# Meeting a Lysine at the Helix End: Redesigning an Antibody Against Chorismate Mutase

A lysine near the end of a helix is the most distinctive feature of this site. Its long, positively charged side chain sits beside a greasy helical face, so a binder has to satisfy charge and bury oil at once. The target is chorismate mutase from Pseudomonas, an enzyme on the route to phenylalanine and tyrosine. The binder is an antibody Fv, a paired heavy and light variable domain. Every structure and every binding effect described here is a computational prediction, not a laboratory measurement.

Target: MDTPDVGTQLSTFRQTIDNIDAALIHMLAERFRCTDQVGVLKAKHQLPAVDKGRERRQYERLTRLAEEANLDSGFVEKLMEFVISEVVQRHRQIAAVEQATSTDQADAPQFT

Starting binder: VH: EVQLLESGGGLVQPGGSLRLSCAASGFTFSSYVMSWVRQAPGKGLEWVSAISSDGSSTYYADSVKGRFTISRDNSKNTLYLQMNSLRAEDTAVYYCAKGGLVFDYWGQGTLVTVSS VL: DIQMTQSPSSLSASVGDRVTITCRASQSIGSYLNWYQQKPGKAPKLLIYAANLLESGVPSRFSGSGSGTDFTLTISSLQPEDFATYYCQQMGLNTPPTFGQGTKVEIK

In silico complex, binder last:
């Protein structure tokens, strides 16, 4: 029996990566579903889109998780900054429709 | 306690006009988007119009665009709907509702009947 | 425009029954869906917002579930005061808000 060729080995790795990518996308989608619900709750109760105490606790937790997983904490920080920035933008859009004030809602969604 | 009270409904001929009012109390009126939602007799709910908290942006359903004008006076805690060129299909109970996404408080409604 | 379709249009049930009402959106609306109760001659009352968040003062026998296009309102044990018409509504972030046609729950 010969050792599997490089093409077969690559195909096996690529299938594994594809499966992991599917899991990542679905987990991110569930995360946004949850944060979108938070956005509606905040807007309904006139709560600010940004909560600095929560952000600090989340950062500390993510740093510990990165260290436990042997994943570079600098990379995790950049990734989560991007995700959180998108969450905040969505929360601002929701707030603009539910509790909109003056001209400061330039990036808020419009009814059409 | 949040309260919304509509007034100004009545019987009007096609082509006529009415102005609806909604008196608000029990919350900071100037901080919320307000909406009008209507319900034709025996039918479901239809969103009609919304206005931003400071009045700078207004939104209309296609069925009323160009005929209805939403406005608010935050110093009087009052929402308005000016309805012009009324049609038989505008016959409905008109509700004042707090919010633009989640309508968490509603008035009891005012009946508008458009009939010859 | 997003169309909201409820099923069934009406149902008859007894006190104590578990009642399930469904709502389908013509395209994905995430979790941006609300449920309302309306009794004859009365204004609608908010029950559930953002798919499954219970409004303050609403009994815990009411619950919501679903995301995307398919949503469910459940009454775990129907009470005499629950006989009413129920509406779903999509929140309309980028489109006008729209309501389902309603589901009437009647006493058997």
């Amino acid at each position: 029996m010969d050792t599997p060729d490089v093409g077969t080995q690559l195909s096996t790795f690529r299938q594994t990566i594809d499966n992991i990518d599917a899991a990542l996308i679905h987990m991110l989608a569930e995360r946004f579903r949850c944060t979108d619900q938070v956005g509606v709750l905040k807007a309904k109760h006139q709560l600010p889109a940004v909560d600095k105490g929560r952000e600090r606790r989340q950062y500390e937790r993510l740093t510990r998780l990165a260290e436990e997983a042997n994943l570079d904490s600098g990379f995790v920080e950049k990734l989560m900054e991007f995700v959180i920035s998108e969450v905040v933008q969505r929360h601002r859009q929701i707030a603009a429709v539910e509790q909109a004030t003056s001209t400061d809602q330039a990036d808020a969604p419009q009814f059409t | 306690e949040v309260q919304l009270l509509e007034s100004g409904g009545g019987l009007v001929q096609p082509g006529g006009s009415l102005r609806l009012s909604c008196a608000a109390s029990g919350f900071t009126f100037s901080s919320y988007v307000m909406s009008w939602v209507r319900q034709a007799p025996g039918k479901g709910l239809e969103w009609v119009s919304a206005i931003s908290s400071d009045g700078s942006s207004t939104y209309y359903a296609d069925s009323v665009k160009g005929r209805f004008t939403i406005s608010r006076d935050n110093s009087k805690n009052t929402l308005y709907l000016q309805m012009n060129s009324l049609r038989a299909e505008d016959t409905a109970v008109y509700y004042c509702a707090k919010g633009g996404l989640v309508f968490d408080y509603w008035g009891q409604g005012t009946l508008v009947t458009v009939s010859s | 425009d997003i169309q909201m379709t409820q099923s069934p249009s009406s149902l008859s049930a007894s006190v104590g029954d578990r009642v399930t009402i469904t709502c389908r959106a013509s395209q994905s609306i995430g979790s941006y869906l609300n449920w309302y109760q309306q009794k004859p001659g009365k204004a609608p009352k908010l029950l559930i917002y953002a798919a499954n968040l219970l409004e303050s003062g609403v009994p815990s026998r009411f619950s919501g579930s679903g995301s995307g296009t398919d949503f469910t309102l459940t009454i775990s044990s129907l009470q005499p005061e629950d006989f009413a018409t129920y509406y779903c509504q999509q929140m309309g972030l980028n489109t006008p808000p729209t309501f389902g046609q309603g589901t009437k729950v009647e006493i058997k």

H: and L: mark the binder's heavy and light chains, numbered sequentially along each chain; residues without a prefix belong to the target. The lysine is Lys44. In the starting model, H:Asp104 and L:Glu55 both form salt bridges with it. Nearby, H:Leu101 packs against Ile94, Val97 and Glu98, while L:Tyr32 reaches Asp36 and Val40. Each candidate below is compared with the parent, the best design so far.

## Around the lysine

The opening candidate combines H:S56N/H:D104V/L:E55Q/L:L93F. It is expected to be a much weaker binder, so the starting design remains the parent. H:Asp104 and L:Glu55 supply the two salt bridges to Lys44, and L:Leu93 packs on Ile94; H:Ser56 makes only slight contact with Ser102. The new model has no trustworthy placement. Valine and glutamine carry no charge, so losing both partners for the lysine is a likely reason, though the set doesn't separate the four changes.

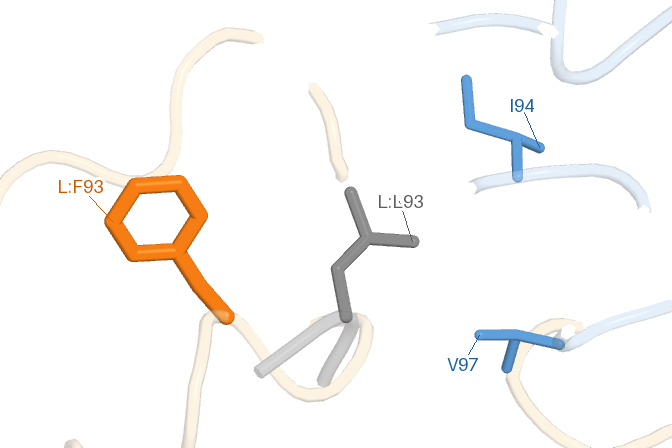
L:L93F laid onto the earlier design's pose near Ile94 and Val97, with the old side chain in gray, the new one in orange and the target's residues in blue. The close-ups each come from a single predicted structure, whose polar contacts are dashed; the text goes by what most predictions agree on, which may be fewer bonds.

## The first heavy-chain loop

Next comes H:Y32R/H:V33A/L:M91F/L:T95S, which is predicted to be helpful and becomes the parent. In CDR-H1, H:Arg32 keeps the packing on Gln46 and adds a hydrogen bond to the backbone of Lys44. H:Ala33 still packs on Glu98 and gains a backbone-to-backbone hydrogen bond with it. In CDR-L3, L:Phe91 packs on Val40 as methionine did, and L:Ser95 stays at the edge near Phe111. The smaller alanine may let the loop sit closer to the helix, but no single change can claim the gain.

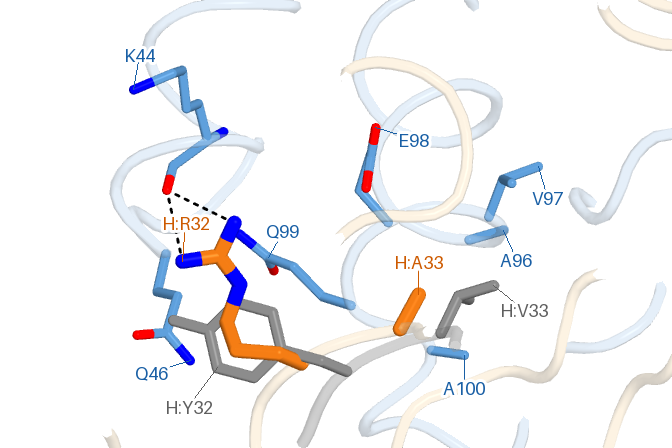
H:Y32R and H:V33A beside Lys44, Gln46, Ala96, Val97, Glu98, Gln99 and Ala100.

H:R32Y/H:G100R/L:Y32L/L:N52T puts tyrosine back at H:32 and alters three other positions. This candidate is expected to be a weaker binder, and the parent stays. H:Tyr32 swaps the bond to the Lys44 backbone for one to Gln46, and L:Thr52 preserves the hydrogen bond to Gln37. L:Leu32 in CDR-L1, however, gives up tyrosine's hydrogen bond to Asp36 and most of its packing on Val40 and Ile94. Leucine has no polar group to offer Asp36, which may account for part of the loss.

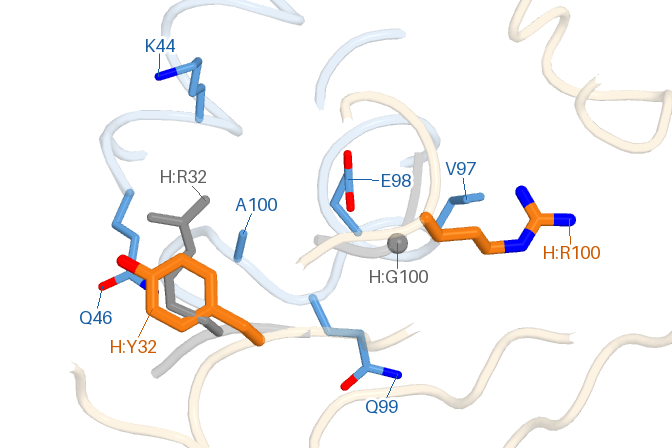
H:R32Y and H:G100R beside Lys44, Gln46, Val97, Glu98, Gln99 and Ala100.

## The heavy chain's third loop

H:G100R now stands alone, in CDR-H3. It is predicted to be harmful, and the parent is kept. The arginine packs on Val97 while the backbone hydrogen bond to Glu98 survives. Elsewhere, H:Trp47 and L:Pro97 lose their packing on Phe111, and L:Tyr32 loses its hydrogen bond to Asp36. Replacing glycine with such a large side chain probably disturbs these neighbors in this parent.

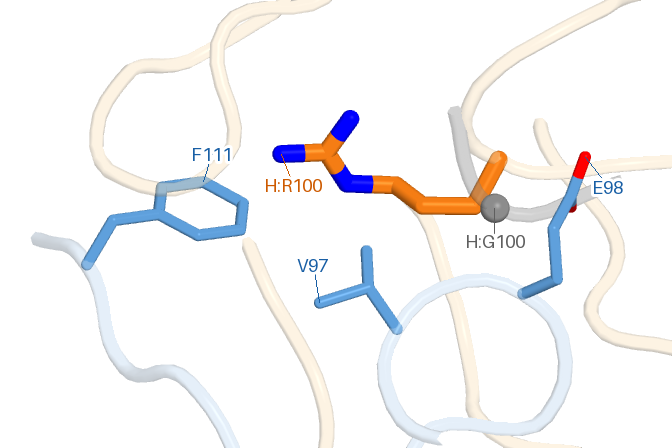
H:G100R beside Val97, Glu98 and Phe111.

Another candidate carries H:S53F/H:G100D/L:S31A/L:F91L. It is expected to bind less well than the parent, which does not change. H:Phe53, in CDR-H2, cannot replace serine's side-chain hydrogen bond to the Gln99 backbone. H:Asp100 packs on Val97 but loses the backbone bond to Glu98. L:Ala31 gains packing on Gln37, L:Leu91 keeps Val40, and the whole pose shifts. Placing aspartate near acidic Glu98 invites repulsion, a plausible contributor among four changes.

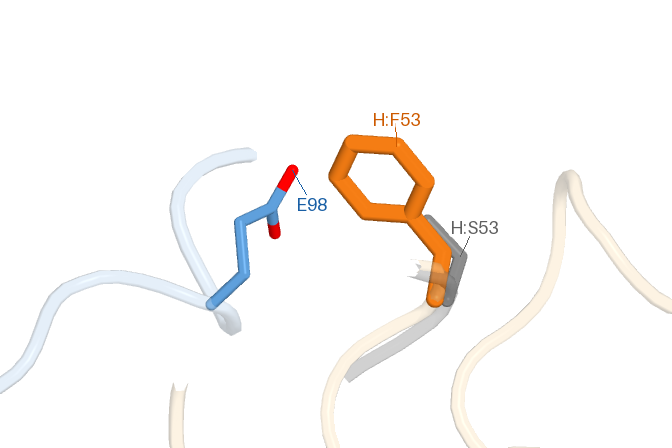
H:S53F beside Glu98, with the old binder laid onto the new pose.

## Small space in the first loop

H:R32Y/H:A33L/L:E55D is predicted to be strongly harmful, leaving the parent in place. H:Tyr32 again bonds to Gln46 instead of the Lys44 backbone, and L:Asp55 maintains the salt bridge with Lys44. H:Leu33 packs on Val97 and Glu98 but loses alanine's backbone hydrogen bond to Glu98, and H:Ser53 loses its bond to the Gln99 backbone. Leucine's extra bulk may push the loop away, although the three changes are not tested apart.

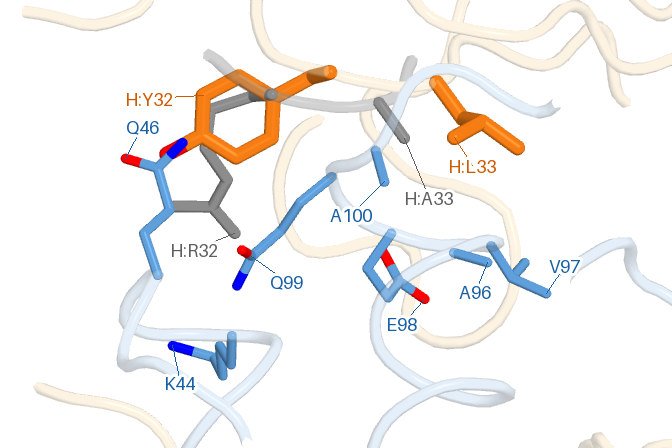
H:R32Y and H:A33L beside Lys44, Gln46, Ala96, Val97, Glu98, Gln99 and Ala100.

The next set, H:A33Y/H:D54F/H:G100Y, brings in three aromatic rings. It is expected to be a far weaker binder, and the parent holds. Before the change, H:Ala33 and H:Gly100 both use backbone hydrogen bonds to Glu98, while H:Asp54 only grazes Ala100. Afterwards the interface can't be placed with confidence. Crowding is the likely problem, since all three new side chains are much larger.

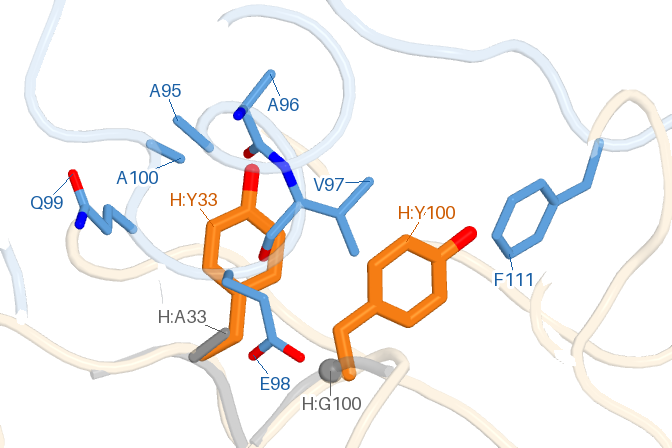
H:A33Y and H:G100Y laid onto the earlier design's pose near Ala95, Ala96, Val97, Glu98, Gln99, Ala100 and Phe111.

## The outer edge

Four edge positions change in H:D54W/L:L53T/L:N94S/L:S95R. The combination is predicted to be very harmful; the parent goes forward unchanged. The old residues have only slight contacts: H:Asp54 with Ala100, L:Leu53 with Gln37, L:Asn94 with the stretch from Pro109 to Thr112, and L:Ser95 with Phe111. The new model gives no reliable pose. Such light contacts explain little by themselves, though the bulk of tryptophan and arginine may be hard to fit.

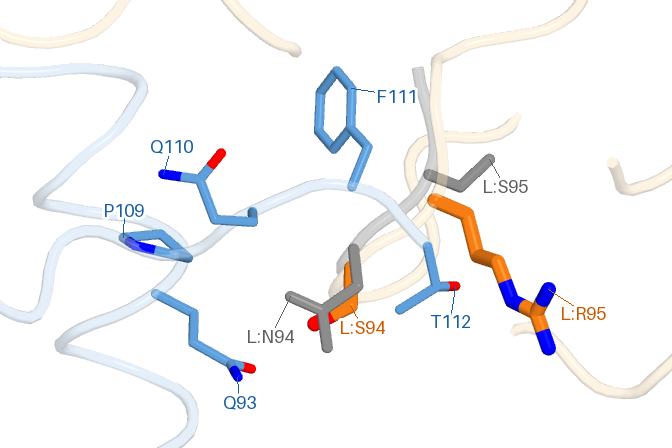
L:N94S and L:S95R beside Gln93, Pro109, Gln110, Phe111 and Thr112.

H:R32L/H:S57E/L:F91R/L:S95F is expected to be a weaker binder, and the parent stays. H:Leu32 packs on Glu98 but loses the hydrogen bond to the Lys44 backbone and the packing on Gln46. H:Glu57, in CDR-H2, gains contacts with Thr101 and Ser102. L:Arg91 loses the packing on Val40, L:Phe95 lies only lightly near Ala100, and the pose shifts. Charged arginine is a poor substitute for an aromatic ring against valine, which may be one cause among several.

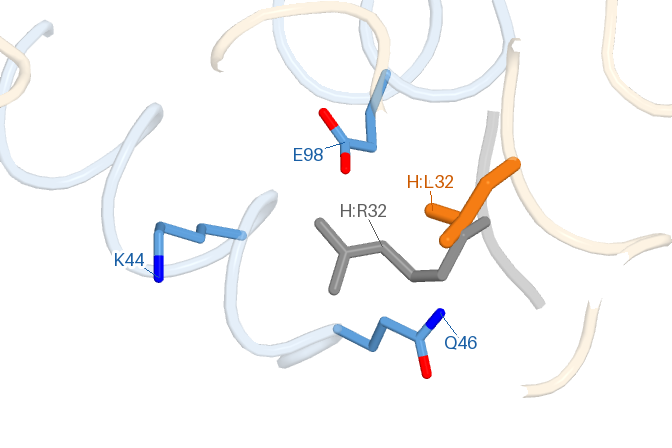
H:R32L beside Lys44, Gln46 and Glu98.

## One position at a time

H:S31D changes a single residue in CDR-H1. It is predicted to be harmless, giving no reason to replace the parent. Serine makes backbone and side-chain hydrogen bonds to Gln46; aspartate only skims Gln46, Glu98 and Gln99. The contacts don't explain why this loss appears to cost so little.

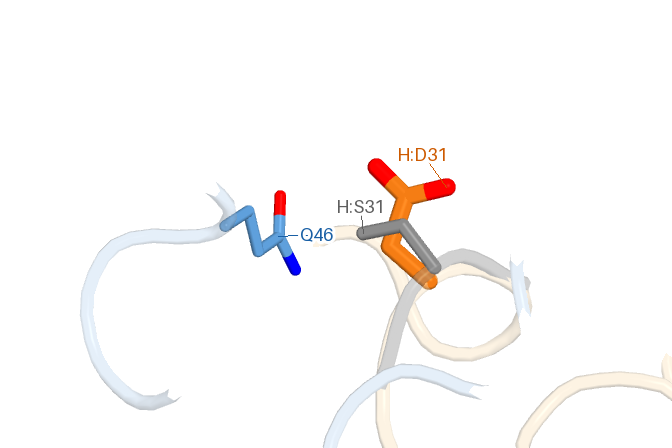
H:S31D beside Gln46.

In CDR-H3, H:L101M is expected to weaken binding, so the parent remains. Methionine still packs on Ile94 and Val97 and retains the backbone hydrogen bond to Glu98, but its packing on Glu98 goes. L:Leu93 also loses Ile94. Methionine is greasy like leucine but unbranched, and may fill this space less well.

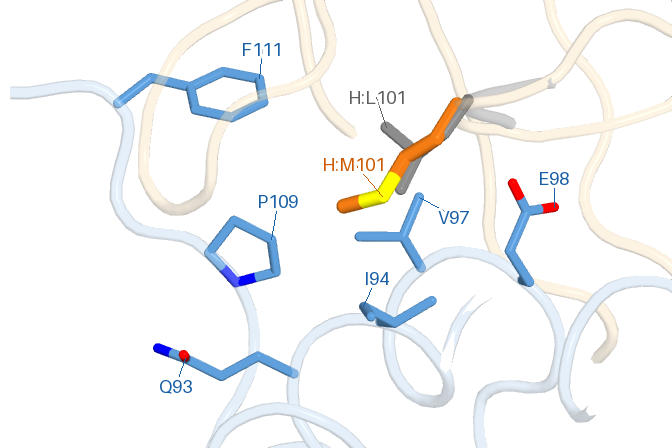
H:L101M beside Gln93, Ile94, Val97, Glu98, Pro109 and Phe111.

L:S31V sits in CDR-L1. The change is predicted to be helpful and joins the parent. Serine has only slight contact with Arg33 and Gln37; valine packs on both, and on Asp36 as well. A larger, nonpolar side chain probably covers more of their surface, and here the gain belongs to one change.

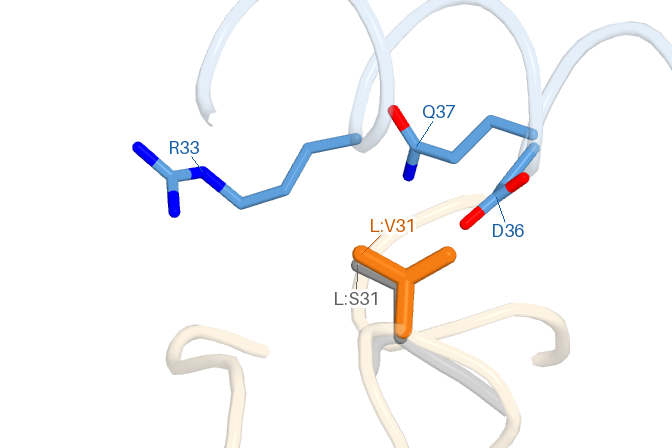
L:S31V beside Arg33, Asp36 and Gln37.

## The second heavy-chain loop and its neighbor

H:S57N, in CDR-H2, is predicted to be harmless, with no meaningful difference from the parent, which is retained. Serine has no lasting contact here. Asparagine gains hydrogen bonds to Gln105 and to the backbone of Ala96, yet the contacts don't show why these bring no expected benefit.

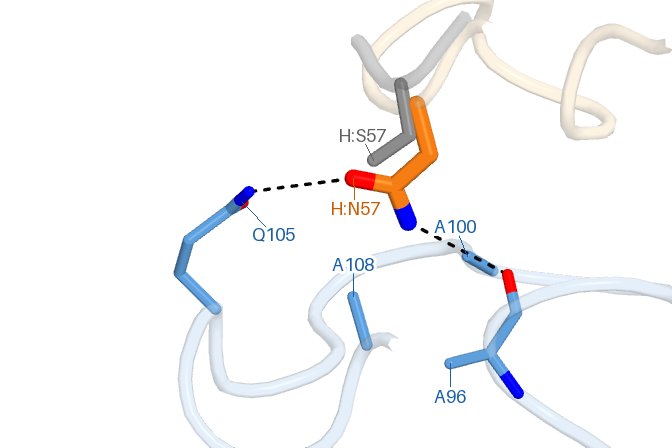
H:S57N beside Ala96, Ala100, Gln105 and Ala108.

H:R32Y now appears by itself. It is expected to bind about as well as the parent, which still stands. Arginine has hydrogen bonds to the backbones of Ala43 and Lys44 and a salt bridge with Glu98; tyrosine loses them all but still packs on Gln46. H:Ser31 loses its side-chain bond to Gln46 too. That shared packing may be the part that matters most.

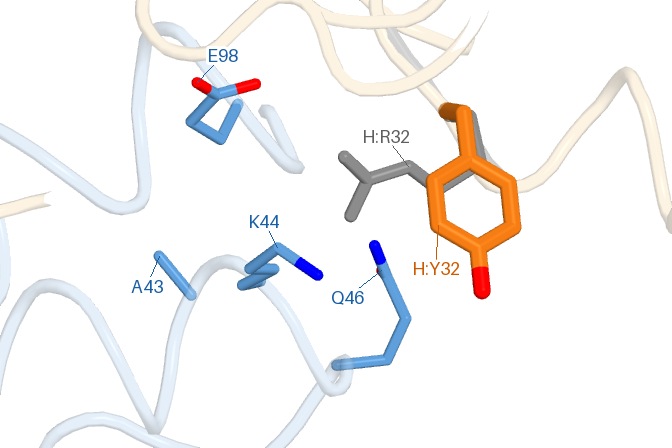
H:R32Y beside Ala43, Lys44, Gln46 and Glu98.

H:R32Y/H:S56N/H:S57P is likewise predicted to be harmless, and the parent is unchanged. H:Tyr32 repeats the same trade. H:Asn56 loses serine's slight contact with Ser102 and Gln105, while H:Pro57 just reaches Ala108. With so little contact at either CDR-H2 position, a small effect is unsurprising.

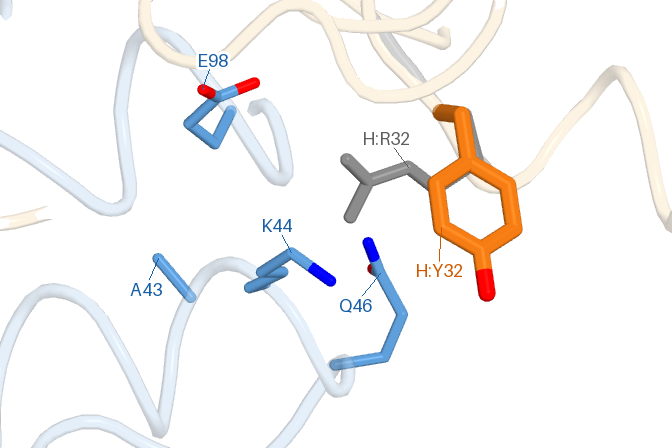
H:R32Y, from the set with H:S56N and H:S57P, beside Ala43, Lys44, Gln46 and Glu98.

## The third loops together

H:G100R/H:L101V/L:F91M changes both third loops. It is expected to be a stronger binder and becomes the parent. H:Arg100 packs on Val97 and Glu98, and H:Val101 keeps those two contacts but leaves Ile94; both retain backbone hydrogen bonds to Glu98. L:Met91 still packs on Val40. The pose shifts, and H:Tyr59 gains a hydrogen bond to the backbone of Ala100. Valine's smaller size may help the loop accommodate arginine, but the three changes are not separated.

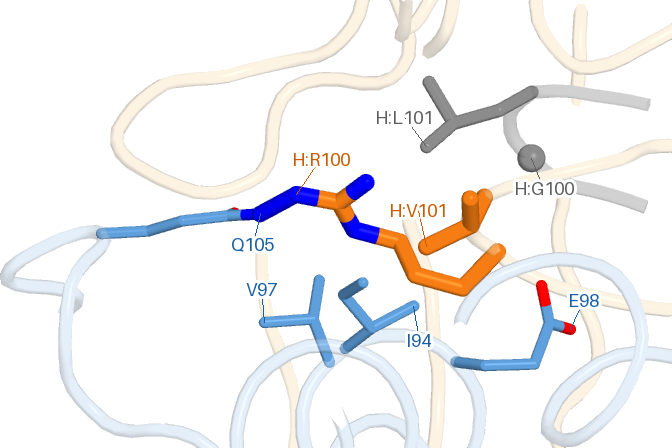
H:L101V and H:G100R beside Ile94, Val97, Glu98 and Gln105.

This is the best design overall, and it is predicted to bind much more strongly than the start. It differs by H:Y32R, H:V33A, H:G100R, H:L101V, L:S31V and L:T95S; L:91 is methionine again.

Final binder: VH: EVQLLESGGGLVQPGGSLRLSCAASGFTFSSRAMSWVRQAPGKGLEWVSAISSDGSSTYYADSVKGRFTISRDNSKNTLYLQMNSLRAEDTAVYYCAKGRVVFDYWGQGTLVTVSS VL: DIQMTQSPSSLSASVGDRVTITCRASQSIGVYLNWYQQKPGKAPKLLIYAANLLESGVPSRFSGSGSGTDFTLTISSLQPEDFATYYCQQMGLNSPPTFGQGTKVEIK

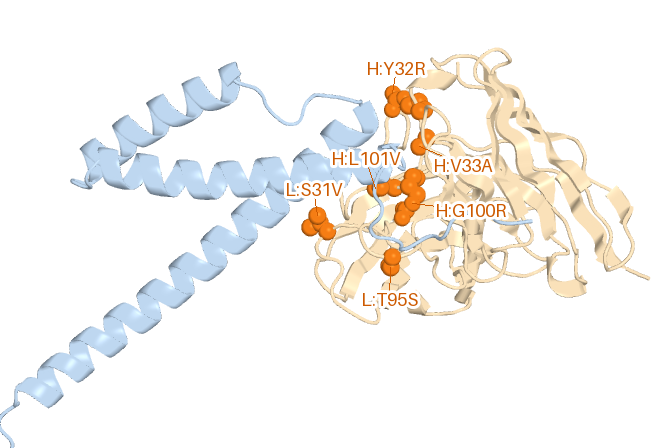
The whole final complex, with the target in pale blue, the binder in pale orange and the side chains that differ from the start as orange spheres.

## What this target wants from a binder

The predictions favor an acid at L:55 to pair with Lys44. Glutamate does this in the final model, and aspartate can too, though it was tried only within a much weaker set. Along the helix, they favor a nonpolar side chain at L:31, where valine alone helps, and tyrosine at L:32, which can both pack and bond to Asp36. L:91 suits a greasy residue against Val40; methionine and phenylalanine both appear in improved sets, while leucine and arginine appear only in weaker ones.

In the heavy chain, H:33 seems to want something small: leucine and tyrosine both occur in much weaker sets. H:32 accepts arginine or tyrosine, both able to pack on Gln46. H:101 favors a branched, greasy side chain over methionine. H:100 depends on its surroundings, because arginine is harmful alone in an earlier parent yet present in the best design.

What the predictions advise against is stripping the acids around Lys44, crowding H:33, or putting an acid at H:100 near Glu98. They also give little reason to chase every extra hydrogen bond: at H:31, H:32 and H:57, polar contacts come or go with little expected effect.